The target is a PRD domain-containing protein from Bacillota, and the binder is a nanobody (VHH). Residues are numbered sequentially along each chain, not by an antibody scheme.

Target sequence: MIQEKLTVLKTANVIDEAVYQYMQEVLSVLETKELVEKSEVFMTHLAMATARQQKGESVGALDALIVEQMKAETQYEEAVAIWHELAALAPVTFHEDELAYLYLHLCTMLAED

Starting nanobody: QVQLQESGGGLVQAGGSLRLSCTTSGFTFDPKADSWFRQAPGEEREFVGAILRSDGSTDYADSVKGRFTISRDNAKNTFYLQMNSLKTEDTAVYYCAKSLDPEYWRLEAVYDYWGQGTQVTVSS

Predicted starting complex, target first:
């Protein structure tokens, strides 16, 4: 499912080869953590966010109350740690407004079960 | 957490009307497109229509243009699909979806957030 979605995004030129390869590296990391089955929404968001950074496009800020609630979640520290691994592989630097959404999606992924 | 929930599906005779709702909960953010997709049995999910956040403009698949209308009520965090002049080929599960991407709203792969779907059945 996620590989088919990534292929569609690449074929439609929504993401380029660099972003596509980054997504493959991210999947490899998530595989070692046994998170791939829960990762489709996060992976979709990361692919789009990376492409937005390449184009210099911005997103609106996540609600500050949601950010505070997210930081209080037990999985937040794990989400940050995972993100540091994934950010090291990224072909772009992410704006703070994008990071807030990325953390939210990671927290959601880690909370699923 | 952002959640989308469809409602308003059901059984209707051809020529009739239905109004679907998609309620968003969890948080506010600035999505670029609110859309509807549908999937008939044994078929791939297909684009129905979208309303763009920035200017409120709409885009519809040719098969529904002139019969379906998307609208939004931001105070209720809800957007709608008004379906008129329904045909048996409109029978499908209808899904609402949201994307942050302004350029590719017809492509289901760009949508981050999906509802679980609501059944619409149009009888002859």

The site on the target is mostly helical. It includes a stretch from Lys5 to Val14, another from Glu40 to Arg52, and a patch around Tyr101, Leu104 and His105. None of these nanobodies has been made or assayed, and all structures and binding effects are predictions. Each variant is built from and compared with the reference, the best design so far, which is initially the starting nanobody.

## Variant 1: V110Y

Here V110Y, in the binder's CDR3 loop, lowers predicted binding. The replacement exchanges a small branched side chain for a large aromatic one. Neither nanobody can be placed reliably on the target, so no contact can be blamed.

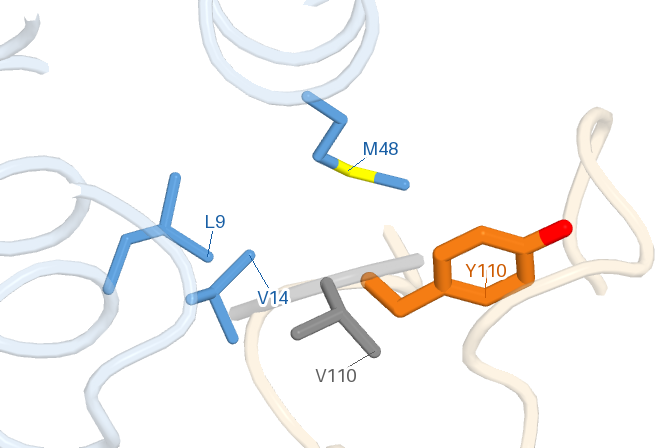
V110Y is shown with the old side chain in gray, the new one in orange, and target Leu9, Val14 and Met48 in blue. Dashes in these pictures mark polar contacts in a single prediction; only those that persist from model to model count as bonds in the text.

## Variant 2: F27Y

The predicted affinity with F27Y roughly equals that of the reference. The replacement adds a hydroxyl to an aromatic ring in CDR1. The binding mode stays uncertain, and Phe27 is retained.

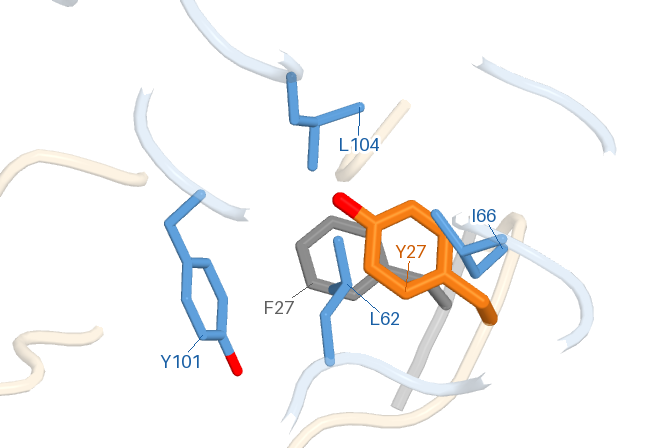
F27Y is shown with target Leu62, Ile66, Tyr101 and Leu104.

## Variant 3: L107W

For L107W, the computed change in binding is a decrease. Tryptophan is much bulkier than the CDR3 leucine it replaces, but without a dependable model of either complex the cause remains open.

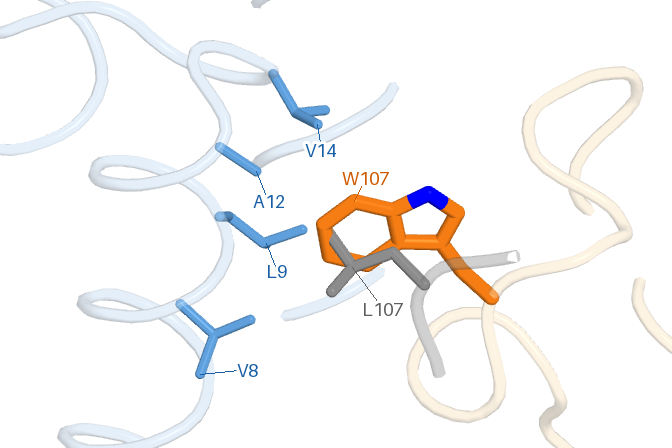
L107W is shown with target Val8, Leu9, Ala12 and Val14.

## Variant 4: F27H

Here F27H keeps predicted binding about steady. A smaller, more polar ring in CDR1 leaves the nanobody's placement unresolved, and the reference is unchanged.

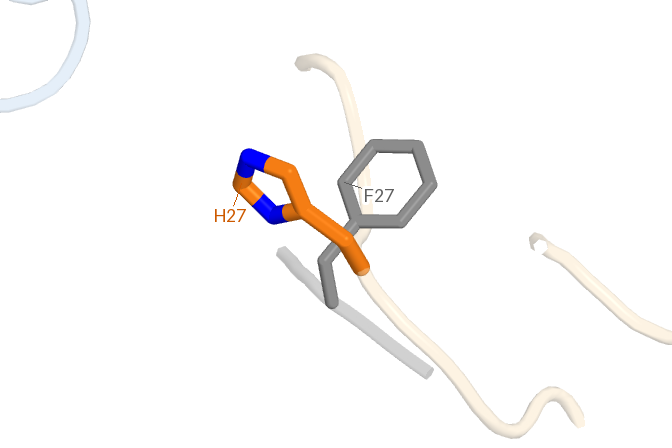
F27H is shown with the old binder laid onto the new pose and no target residue near enough to draw.

## Variant 5: L107Y

The modelled affinity with L107Y trails that of the reference. Again there are no trustworthy contacts to compare. Together with L107W, the result suggests that large aromatic side chains suit this CDR3 position less well than leucine.

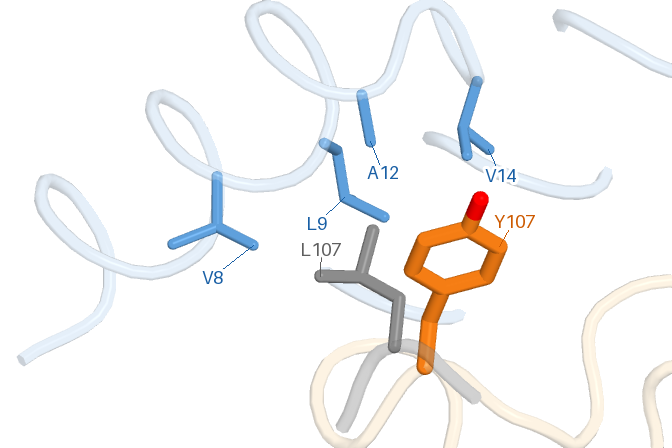
L107Y is shown with target Val8, Leu9, Ala12 and Val14.

## Variant 6: F27W

For F27W, essentially no change in binding is predicted, and the complex remains poorly defined. Binder position 27 appears indifferent to the rings tried, at least in the starting nanobody, which is still the reference.

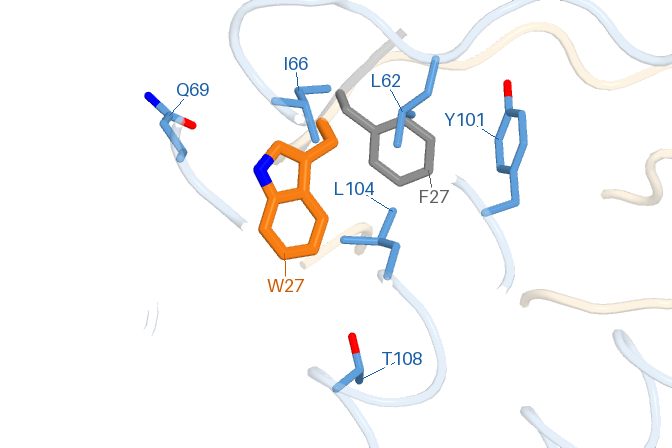
F27W is shown with target Leu62, Ile66, Gln69, Tyr101, Leu104 and Thr108.

## Variant 7: D101E

Here D101E raises predicted binding sharply. With Asp101 in CDR3, the nanobody has no reliable placement. With Glu101 it has a defined one, in which the glutamate forms a salt bridge with target Arg52, hydrogen bonds to target His45, and lies against His45 and Met48.

Both side chains carry a negative charge, but glutamate is longer by one methylene. That extra reach probably lets the carboxylate meet its polar partners while the aliphatic stem rests on the helix. This variant becomes the reference.

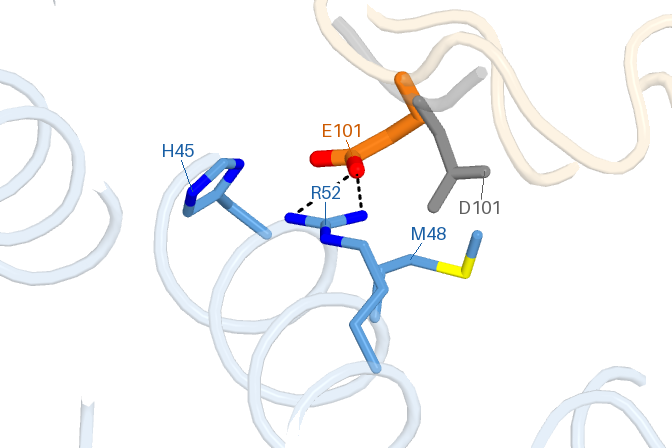
D101E is shown with target His45, Met48 and Arg52, with the old binder laid onto the new pose.

## Variant 8: E101I

The predicted affinity with E101I falls far below that of the reference. Isoleucine is nonpolar and cannot reproduce the glutamate's bonds to target His45 and Arg52, and the binding mode becomes uncertain again. Hydrophobic bulk alone seems insufficient here, so the binder keeps Glu101.

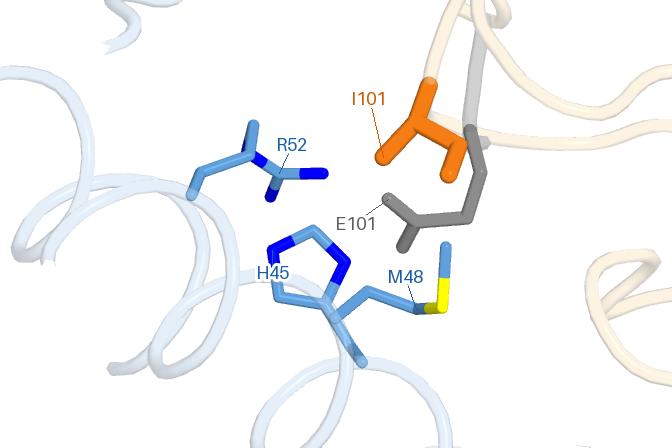
E101I is shown with target His45, Met48 and Arg52.

## Variant 9: D34N

For D34N, the computed change in binding is an increase. Neither Asp34 nor Asn34, in CDR1, touches the target consistently, but nearby binder Phe29 gains contact with target His105. The effect is probably indirect: removing a charge while preserving side-chain size may alter how the loop sits. D34N joins D101E in the reference.

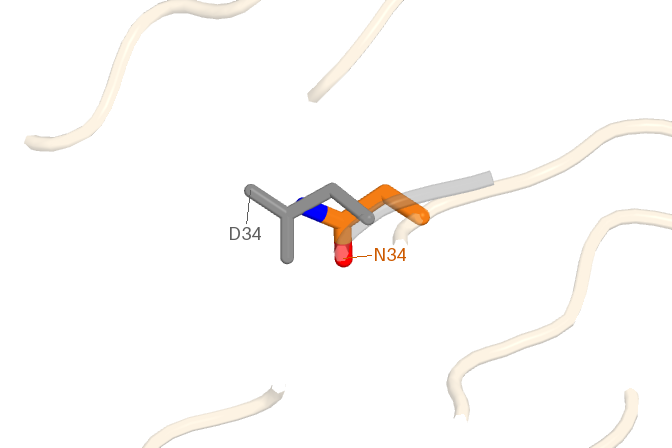
D34N is shown with no target residue near enough to draw.

## Variant 10: E101I with Asn34 present

Here E101I again lowers predicted binding steeply. The glutamate's interactions with target His45, Met48 and Arg52 give way to an unresolved complex. Binder Asn34 evidently cannot compensate, which supports the view that Glu101 anchors the nanobody.

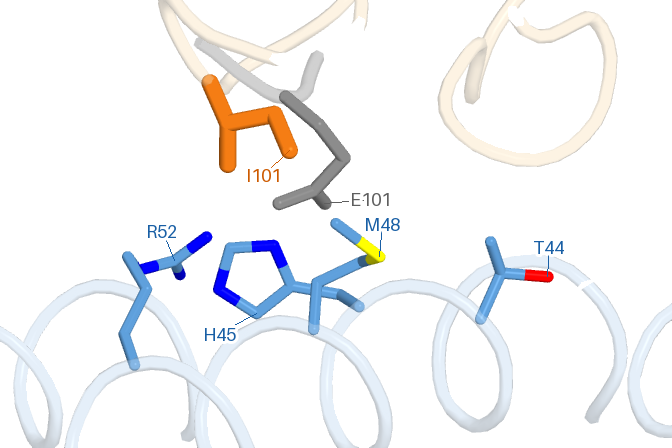
E101I is shown with target Thr44, His45, Met48 and Arg52.

## Variant 11: Y111M

The modelled affinity with Y111M trails that of the reference by a wide margin. Tyr111 in CDR3 makes a backbone hydrogen bond to target Lys5, whereas Met111 only grazes that residue. Binder Asp112 also loses its salt bridge to Lys5, and binder Phe29 loses contact with target His105 and Thr108.

Methionine has the same backbone atoms as tyrosine, so the ring probably acts by holding the loop in a suitable shape. Tyr111 is retained.

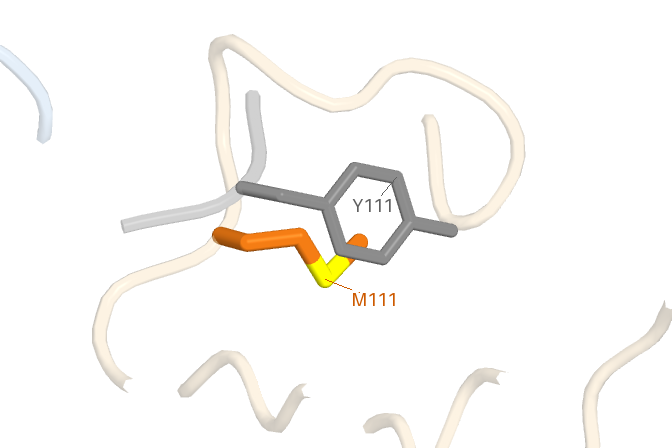
Y111M is shown with no target residue near enough to draw.

## Variant 12: L107R

For L107R, the predicted change in binding is a large decrease. Binder Leu107 rests against target Ala12, while the arginine variant has no dependable placement. A long, charged side chain is probably a poor match for this nonpolar surface, and like tryptophan and tyrosine it may also be too large. Leucine stays.

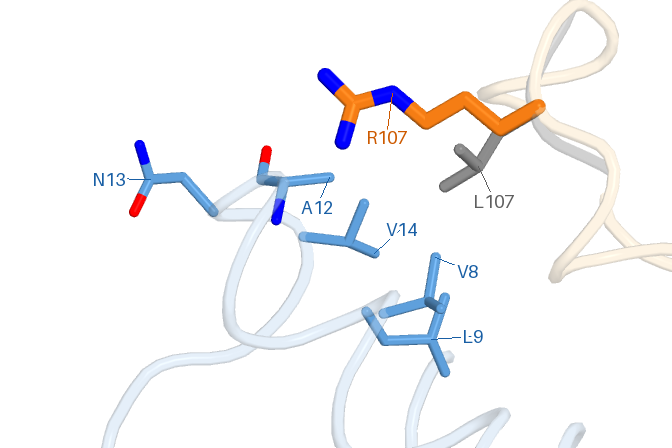
L107R is shown with target Val8, Leu9, Ala12, Asn13 and Val14, with the variant laid onto the earlier design's pose.

## Variant 13: D112K

Here D112K greatly lowers predicted binding. Asp112 in CDR3 forms a salt bridge with target Lys5, hydrogen bonds to target Thr44, and sits against Val41 and Thr44. With lysine, the complex is no longer well defined. The charge reversal would turn attraction to Lys5 into repulsion, which plausibly contributes to the loss. The reference is unchanged.

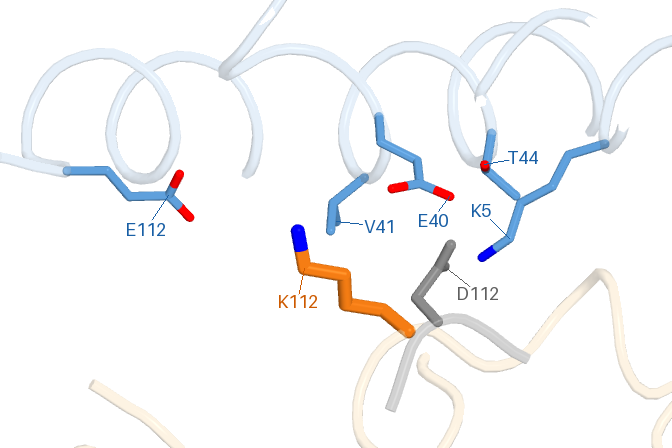
D112K is shown with target Lys5, Glu40, Val41, Thr44 and Glu112.

## Variant 14: F29I

The predicted affinity with F29I exceeds that of the reference. Phe29 in CDR1 lies against target Leu104, His105 and Thr108. Ile29 keeps the Leu104 contact and trades the others for target Tyr101. The smaller, branched side chain may fit this hydrophobic patch better than a flat ring does. F29I is carried forward with D34N and D101E.

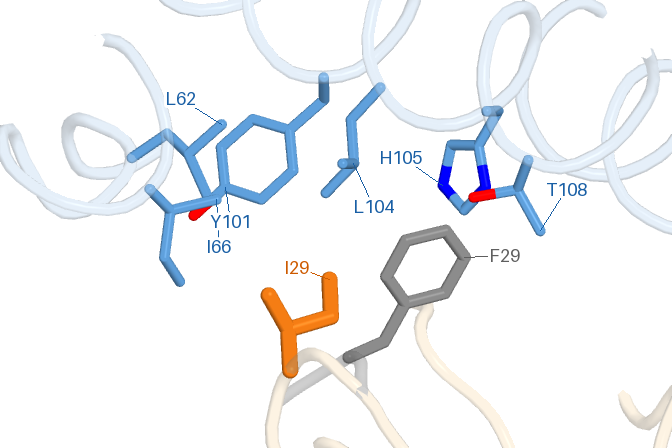
F29I is shown with target Leu62, Ile66, Tyr101, Leu104, His105 and Thr108.

## Variant 15: Y113F

For Y113F, the computed change in binding is an increase. This CDR3 ring contacts target Val41 with or without its hydroxyl, and neighboring binder Asp112 now also lies against target Glu40. The less polar ring may suit the valine and let the loop settle closer, although the contacts alone do not establish this. Y113F enters the reference.

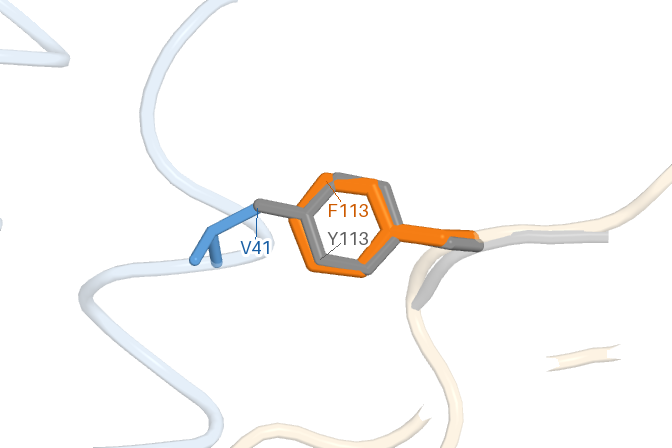
Y113F is shown with target Val41.

## Variant 16: D112I

Here D112I lowers predicted binding. Isoleucine preserves the packing against target Glu40, Val41 and Thr44 and removes a negative charge close to Glu40. However, it gives up the salt bridge to target Lys5 and the hydrogen bond to Thr44, and binder Leu107 loses contact with target Val8. The aspartate's polar bonds appear to outweigh any repulsion from Glu40, and Asp112 is retained.

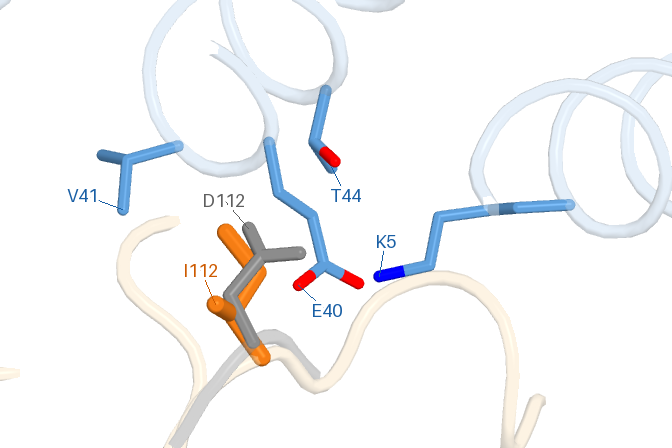
D112I is shown with target Lys5, Glu40, Val41 and Thr44.

## Variant 17: L107I

The modelled affinity with L107I is about equal to that of the reference. Binder Leu107 sits against target Val8 and Ala12, whereas Ile107 only brushes these residues and Val14. Binder Ala109 gains contact with target Lys5, which may offset the looser fit. A nonpolar side chain of the same size thus seems tolerated, but the reference keeps leucine.

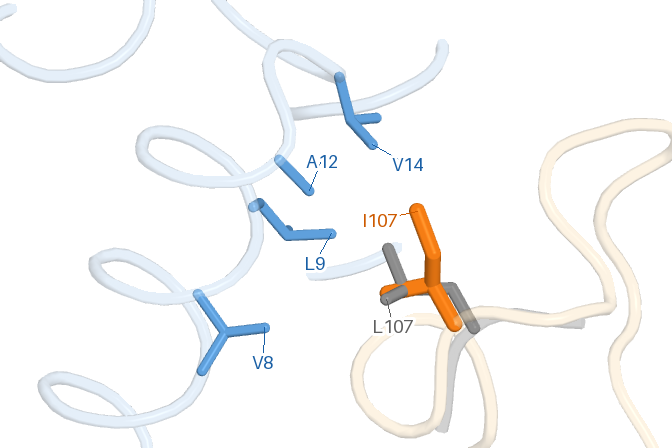
L107I is shown with target Val8, Leu9, Ala12 and Val14.

## Variant 18: I29F

For I29F, the predicted change in binding is a large decrease. The restored phenylalanine keeps contact with target Leu104 but exchanges target Tyr101 for His105, and binder Asp112 no longer lies against target Glu40. The direction agrees with variant 14. The effect is larger now that the binder carries Phe113, a difference the contacts do not clearly explain. Ile29 stays.

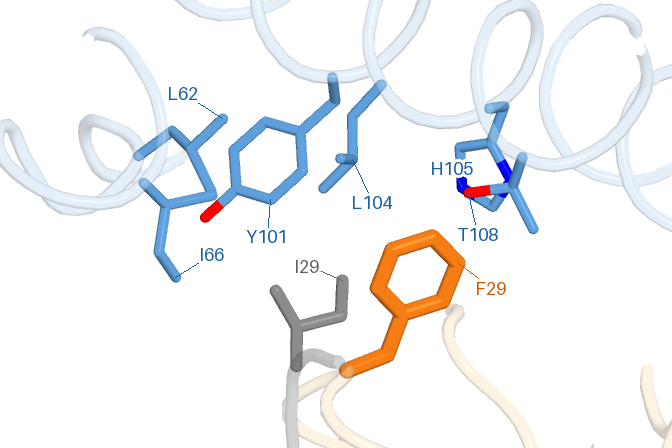
I29F is shown with target Leu62, Ile66, Tyr101, Leu104, His105 and Thr108.

## Final design

The best design is variant 15, which carries F29I, D34N, D101E and Y113F. It is predicted to bind far better than the starting nanobody, and its interface is modelled with confidence.

Final sequence: QVQLQESGGGLVQAGGSLRLSCTTSGFTIDPKANSWFRQAPGEEREFVGAILRSDGSTDYADSVKGRFTISRDNAKNTFYLQMNSLKTEDTAVYYCAKSLEPEYWRLEAVYDFWGQGTQVTVSS

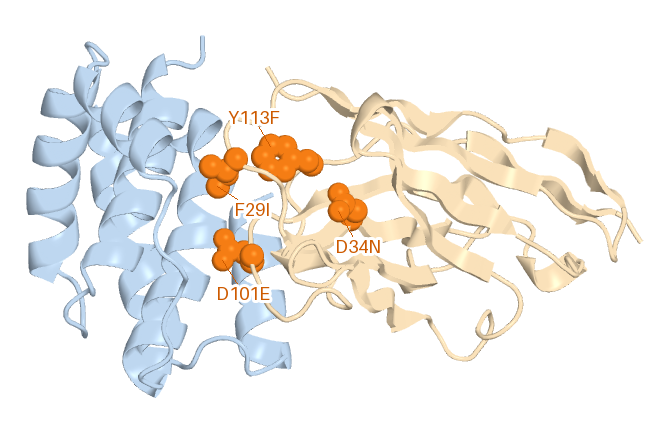
The whole final complex is shown with the target in pale blue, the binder in pale orange, and side chains that differ from the start as orange spheres.

## What the target favors

The predictions favor an interface carried mainly by CDR3, with acidic side chains facing the target's basic residues. Binder position 101 needs the charge and apparently the reach of glutamate to engage target His45 and Arg52. Binder position 112 favors aspartate, which pairs with target Lys5 and Thr44. Beside it, binder Tyr111 bonds to Lys5 through the backbone and may support the loop's shape.

Around these anchors, the predictions favor nonpolar side chains of suitable size: leucine or isoleucine at binder position 107 near target Val8 and Ala12, phenylalanine at 113 against target Val41, and isoleucine at 29 against target Tyr101 and Leu104. Binder Tyr104 and Val110 add packing against target Met48, and binder Ala109 against target Val8 and Leu9, although positions 104 and 109 are not varied here. Neutral asparagine is preferred to aspartate at binder position 34, despite making no lasting contact.

The changes predicted to weaken binding are shortening the binder's acid at 101, replacing either acidic anchor with isoleucine, placing a positive charge at 107 or 112, exchanging Tyr111 for methionine, and returning phenylalanine to 29. Large aromatic rings at 107 and 110 also appear best avoided, and ring swaps at 27 offer no predicted gain, though both findings come only from the starting nanobody, whose binding mode is uncertain.